# A helical minibinder against glycine cleavage protein H

A methionine stood at the middle of this site, on a strand beside a glycine, with exposed loop backbone and several charged side chains nearby. The target was glycine cleavage system protein H from an unclassified Desulfovibrio. All structures and binding outcomes here came from prediction, and none was measured in an experiment.

Target sequence: MSLIPEDLRYSKDHMWVRMKDGEAVIGVTDYAQAQMDGITYMRIPSAGSHLAVGEVCGMVESSKPTKDLICPVKGEVAEANVALDSTPELCNKDPYGKGWILRIKTVEAPKDLMDAAAYADFCKTASK

Starting binder: SPEEEEREERLLREFLERLRAARTVEEAREVMWEFWYRYRGRISERTMRRAYRLFKAAKAALQ

In silico complex, binder last:
């Protein structure tokens, strides 16, 4: 089954969030990339873009129909992972490491995110 | 408001026209990306998600 690290938080749109020092790093979960049968193309916003919770924040394509990239936090993009332009398969092979998508400066804690146990339960229900 | 809904419907029609003129997936991607950058935060998220659905359909038709 999918890997779900214990130290992250998760959105219902299958984004993971790592919080550190007023910043959030986000990406797609291992579950999400597997459900898409692998990500083949990504286009993501540049540093300086301001994003809201629930806002579509990029384009992702795969061999199967995909959901939109839905931003799980509010803030300003500090860094975008430019490697994904040429190597989107990093999201498939290392979703929680080299497959990170955006680093976002945020002044408030994200709301309504699940811990790993809750997300694992969510994925079991959603797989129906 | 009715005025905003009509404006957003006009924007979507213009967007769809540009999508239909696209001859490659890359052209369609540029149309979609330009629309996002231009209108993010200036139209409803419902309308933006409709644009993405139109883009996905256009991409599928080009492949």

The binder surrounded that methionine, target M59, with R29, M32 and W33 from helix 2 and Y52 and F55 from helix 3. Further out, binder E30, R40, K56 and K59 formed salt bridges with target R43, E55, D68 and E61, respectively. Each variant was compared with the template, meaning the best design up to that point.

## Helix 2 and the near end of helix 3

Carrying W33->Y, the binder was predicted to bind worse than the template. Binder W33 had lain against target R43, I44, P45, G58 and M59, whereas the tyrosine variant could not be placed reliably. A glycine leaves room for a broad ring to approach the backbone, and tyrosine probably covered too little of this patch.

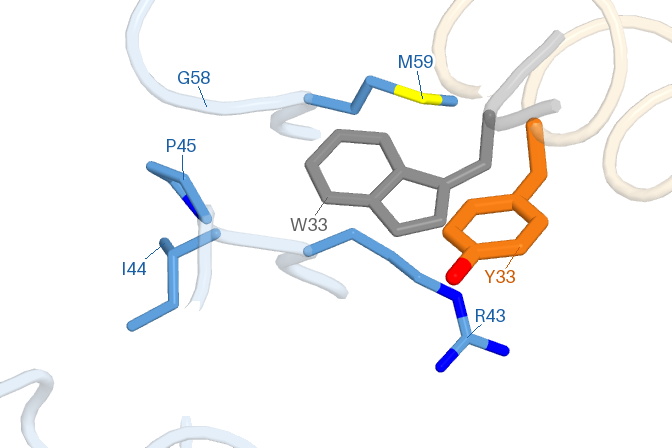
W33->Y beside target R43, I44, P45, G58 and M59, with the old side chain gray, the new one orange and target residues blue. Here and below, any dashes link polar atoms that lie close in one sampled model; a bond that most other predictions lack is treated as absent in the text.

Against the template, W33->Y + R40->Q was predicted to give a poorer binder. R40, in the binder's loop, had hydrogen-bonded to the backbone of target H50 and paired with E55. No trustworthy complex emerged, and since the tyrosine alone had already cost binding in the model, little could be read about the glutamine.

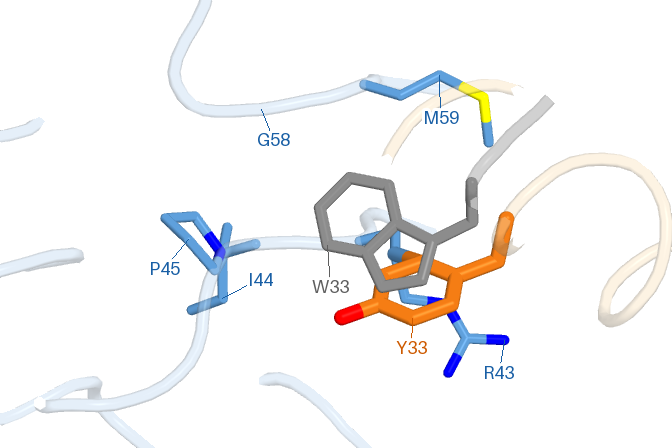
W33->Y with target R43, I44, P45, G58 and M59.

The E45->H variant was expected to be about as able to bind as the template, which stayed in place. Binder E45, on helix 3, had sat close to the like charge of target E55. Histidine removed that pairing, touched G54 and E55, and hydrogen-bonded to the G54 backbone. Binder Y52 gained a bond to the backbone of target V60 but left V56, while W33 lost touch with target G58. The gains and losses may have cancelled.

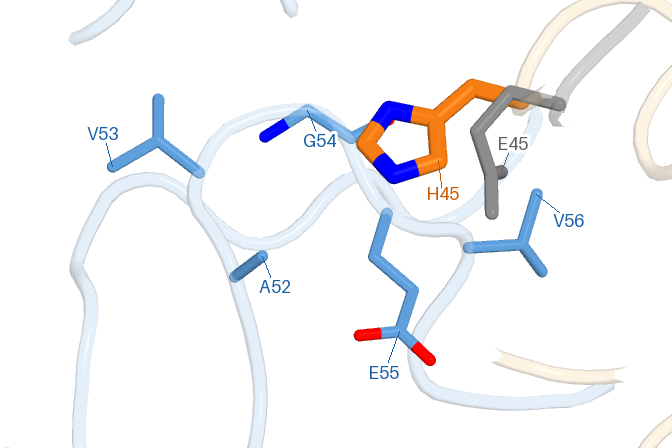
E45->H among target A52, V53, G54, E55 and V56.

Adding E5->R + W33->Y made the computed binding weaker. Binder E5, on helix 1, had no lasting contact with the target, and the variant had no dependable placement. Losing the tryptophan's broad contact seemed explanation enough.

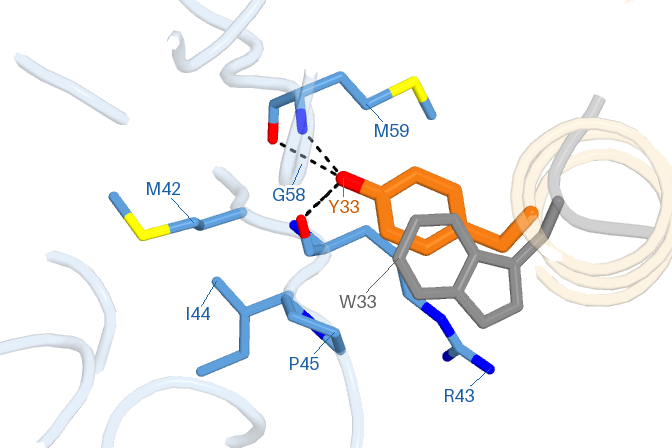
W33->Y against target M42, R43, I44, P45, G58 and M59.

Predicted binding with W33->Y + E45->N worsened. Asparagine took away the acid facing target E55, but any benefit failed to offset the smaller ring at binder position 33, and the binding mode was left uncertain.

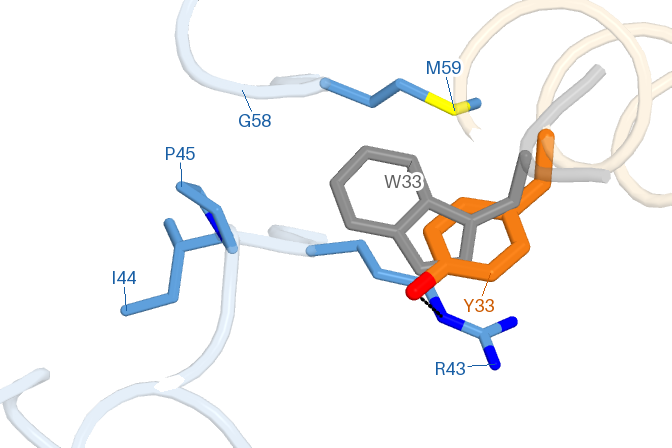
W33->Y next to target R43, I44, P45, G58 and M59.

With W33->L + R40->N in place, the binder appeared in the model to underperform the template. Leucine kept the hydrophobic character without the flat indole, and asparagine could not preserve the salt bridge to target E55. No convincing arrangement was found, and the two effects could not be separated.

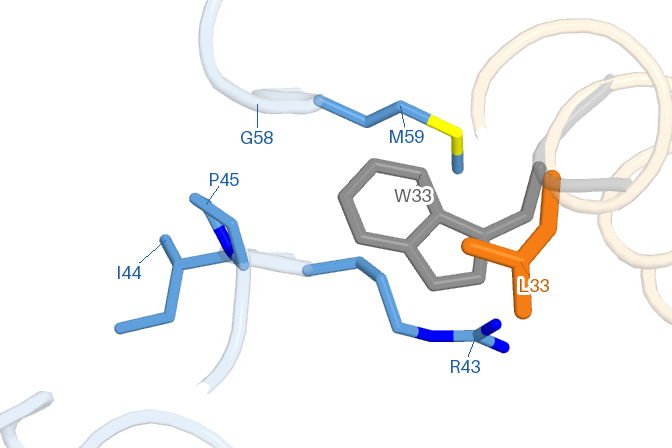
W33->L, laid onto the earlier design's pose, with target R43, I44, P45, G58 and M59.

Carrying R49->A, the binder was predicted to bind less well than the template. Binder R49 had reached from helix 3 to hydrogen-bond with the backbone of target G54, which a methyl group cannot do. The variant's position on the target became uncertain, suggesting that the arginine helped anchor this helix.

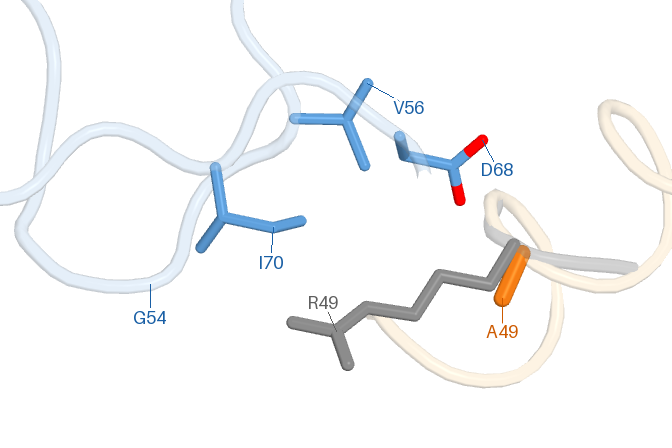
R49->A, laid onto the earlier design's pose, near target G54, V56, D68 and I70.

## The binder loop and the aromatic residues

Against the template, R40->Q + E45->N was predicted to give a better binder, and both swaps were carried forward. Binder Q40 gave up the arginine's salt bridge and only grazed target H50, L51 and E55. N45 stayed against target E55, now without a like charge, and hydrogen-bonded to the G54 backbone.

Their neighbors settled in too: binder W36 reached target L51, M48 met target V56, and the backbone of binder G41 bonded to target E55. Small neutral amides may have let this edge fit more closely, though neither swap could be credited alone.

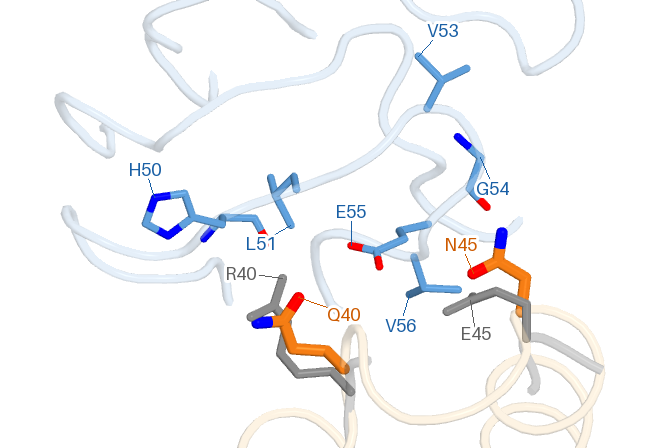
E45->N + R40->Q with target H50, L51, V53, G54, E55 and V56.

On the new template, the W33->Y variant was expected to be far less able to bind. The tryptophan had kept its contacts with target R43 to P45, G58 and M59, and without it the complex was again unresolved. The remodelled edge evidently could not substitute for it.

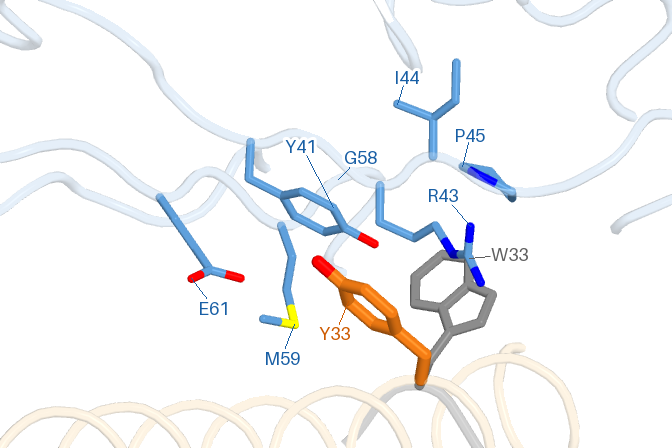
W33->Y amid target Y41, R43, I44, P45, G58, M59 and E61.

Introducing Y52->I made the computed binding much weaker. Binder Y52 had rested on target M59 and hydrogen-bonded to the G58 backbone. Isoleucine offers neither a ring nor a polar tip, and either loss might explain why the variant had no reliable placement.

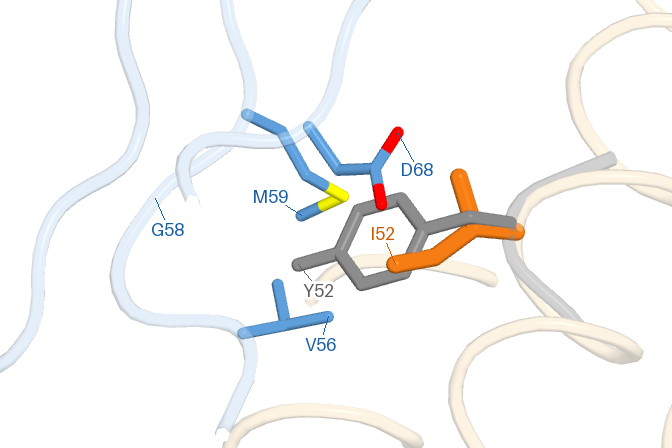
Y52->I with target V56, G58, M59 and D68.

Predicted binding with E6->A + W33->Y worsened sharply. Binder E6, on helix 1, had made no consistent target contact. The poorly defined complex resembled the result for the tyrosine alone, so the lost indole was the likely cause.

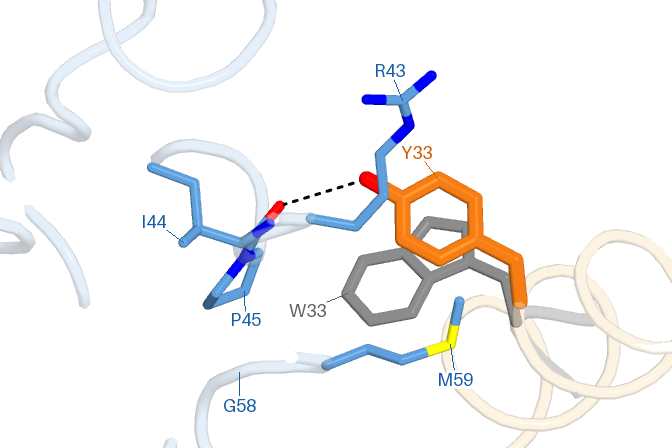
W33->Y facing target R43, I44, P45, G58 and M59.

With Y37->L in place, the binder was predicted to outbind the template by a wide margin, and the leucine was kept. Binder Y37, on helix 2, had hydrogen-bonded to the backbone of target S46. Leucine made no persistent target contact, although binder Y52 now also lay against target G58. These contacts hardly explained so large a gain. Perhaps leucine, a good helix former, steadied helix 2 or let it seat more comfortably.

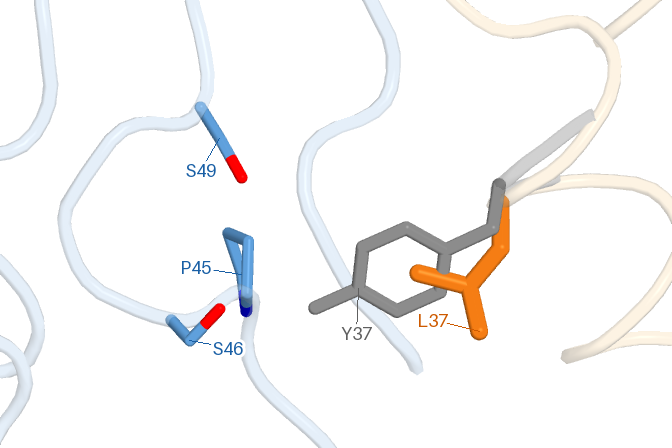
Y37->L near target P45, S46 and S49.

## The rim around target E55

Carrying E30->Y + N45->Y, the binder was predicted to bind far worse than the template. The first swap removed the charge that paired with target R43. The second put a bulky ring where asparagine had fitted against target E55 and bonded to the G54 backbone. Either could have been responsible, and there was no credible complex to inspect.

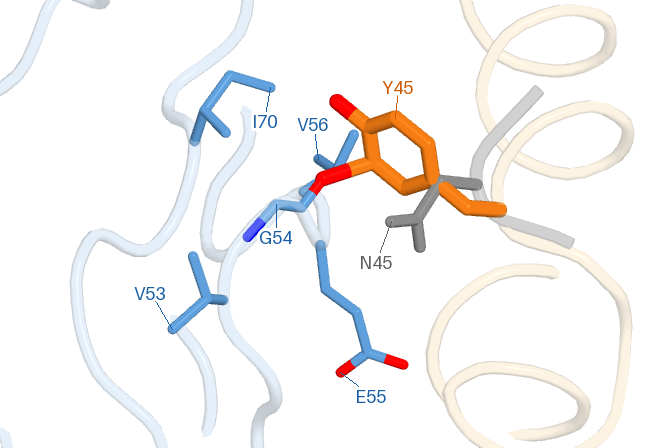
N45->Y beside target V53, G54, E55, V56 and I70.

Against the template, Q40->R + N45->E was predicted to give a much poorer binder. This restored the original pair while keeping L37. Binder Q40 had by now been bonding to the backbone of target H50; arginine did the same and recovered its salt bridge to E55. Binder E45 again faced that acid, and bonded to the backbone of target V56 instead of G54.

Binder G41 lost its bond to target E55, M48 its contact with target V56, and Y52 its bond to target G58. The G41 and M48 contacts had thus come and gone with the amide pair, supporting the idea that a close fit here was worth more than the salt bridge.

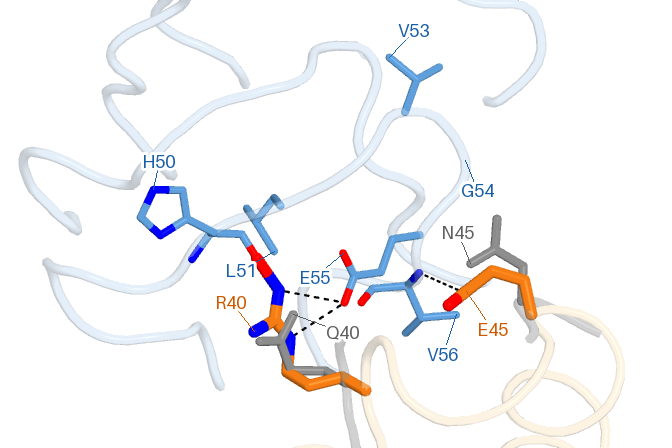
N45->E + Q40->R with target H50, L51, V53, G54, E55 and V56.

The N45->H + F55->L variant was expected to be far less able to bind, and could not be positioned with any certainty. Histidine replaced the amide bonded to target G54, while leucine replaced a binder ring lying on target M59. Histidine's earlier tolerance cast some suspicion on the leucine, but that comparison had been with glutamate in another template.

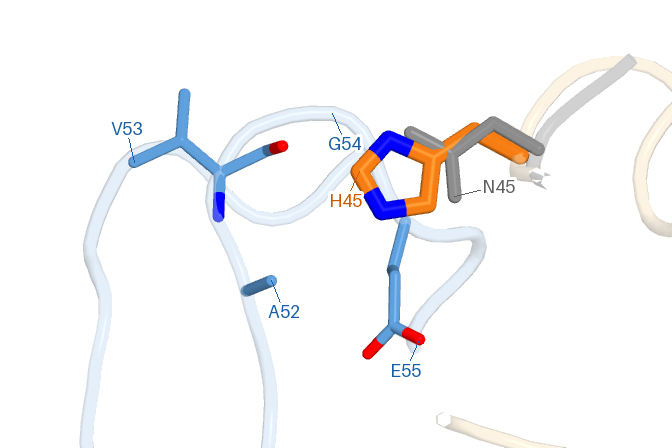
N45->H next to target A52, V53, G54 and E55.

## Target M59 and the acids beside it

Adding Y52->H + F55->H made the computed binding much weaker. Binder H52 still touched target V56 and D68, but lacked the tyrosine's contacts with G58 and M59 and its backbone hydrogen bond. H55 only brushed M59. On helix 2, binder W33 lost target G58 and W36 lost target C57. Methionine pairs well with large aromatic faces, and the smaller, more polar imidazoles probably enclosed it poorly.

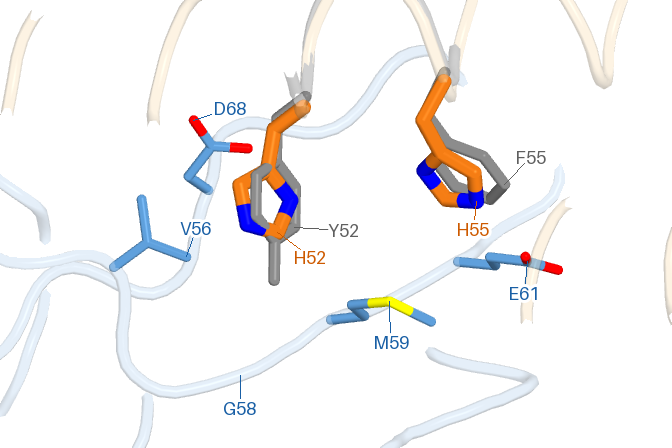
Y52->H + F55->H with target V56, G58, M59, E61 and D68.

Predicted binding with K56->N + K59->H fell steeply. These lysines on binder helix 3 had formed salt bridges with target D68 and E61. N56 kept the backbone bond to target T66 and added another bond to that residue, while H59 hydrogen-bonded to E61 and touched T66.

Binder R49 shifted from target G54 to pair with D68 and lie against I70, and W36 traded target L51 and C57 for V56. The new contacts apparently could not repay the lost lysine bridges and the accompanying rearrangement.

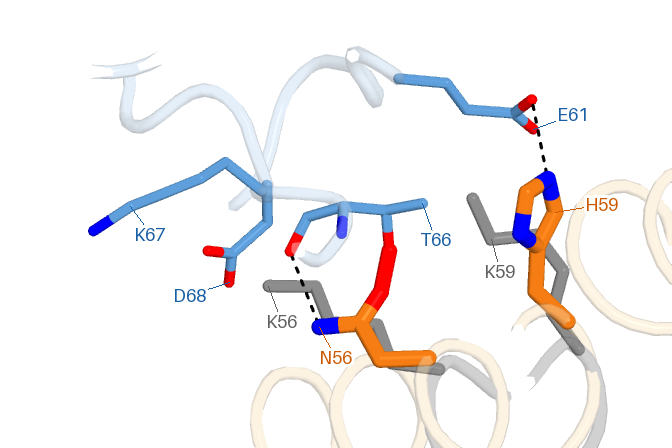
K56->N + K59->H among target E61, T66, K67 and D68.

With R29->K + G41->A in place, the binder appeared in the model to fall far short of the template. Binder R29 had lain along target Y41 and M59 while pairing with E61; lysine kept the charge but lacked the flat guanidinium. Alanine might also have strained the binder loop where G41 bonded to target E55. With no well-defined complex, neither swap could be singled out.

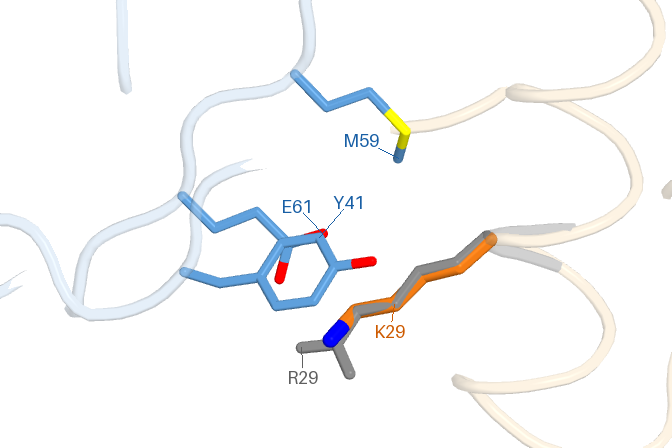
R29->K, laid onto the earlier design's pose, with target Y41, M59 and E61.

Carrying R29->Q, the binder was predicted to bind far worse than the template, again without a reliable placement. Glutamine is shorter and neutral, so it could not form the salt bridge to target E61 and probably covered less of target Y41 and M59. This swap showed that changing the arginine was costly in the model even with binder G41 intact.

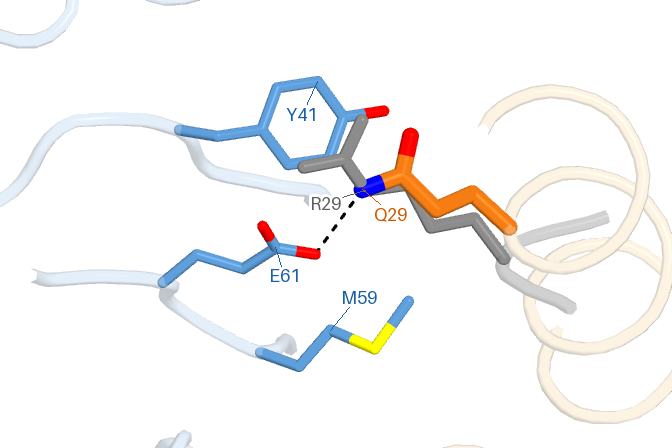
R29->Q beside target Y41, M59 and E61.

## The final interface

The best design carried Y37->L + R40->Q + E45->N. It was predicted to bind far better than the starting binder, with a confidently modelled interface.

Final binder: SPEEEEREERLLREFLERLRAARTVEEAREVMWEFWLRYQGRISNRTMRRAYRLFKAAKAALQ

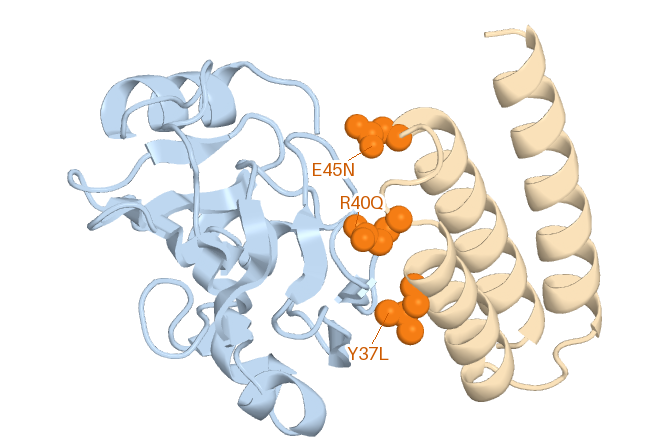
The whole final complex, with the target pale blue, the binder pale orange and the side chains that differ from the start as orange spheres.

The predictions favored large side chains around target G58 and M59: tryptophan at binder position 33, tyrosine at 52 and arginine at 29, with M32 and F55 completing the enclosure. Binder W36 extended the nonpolar contact to target P45, L51 and C57. Tyrosine at 33, isoleucine at 52 and glutamine at 29 were each unfavorable alone, as was trimming binder R49, which bonded to the target G54 backbone.

Around target E55, the predictions preferred the neutral pair Q40 and N45 in the binder to arginine and glutamate, and at binder position 37 they preferred leucine to a hydrogen-bonding tyrosine. They also favored keeping binder K56 and K59 opposite target D68 and E61, and E30, G41 and F55 in place, although these were changed only in pairs. The choices to avoid were shrinking the central side chains and trading a close fit for a salt bridge at the rim.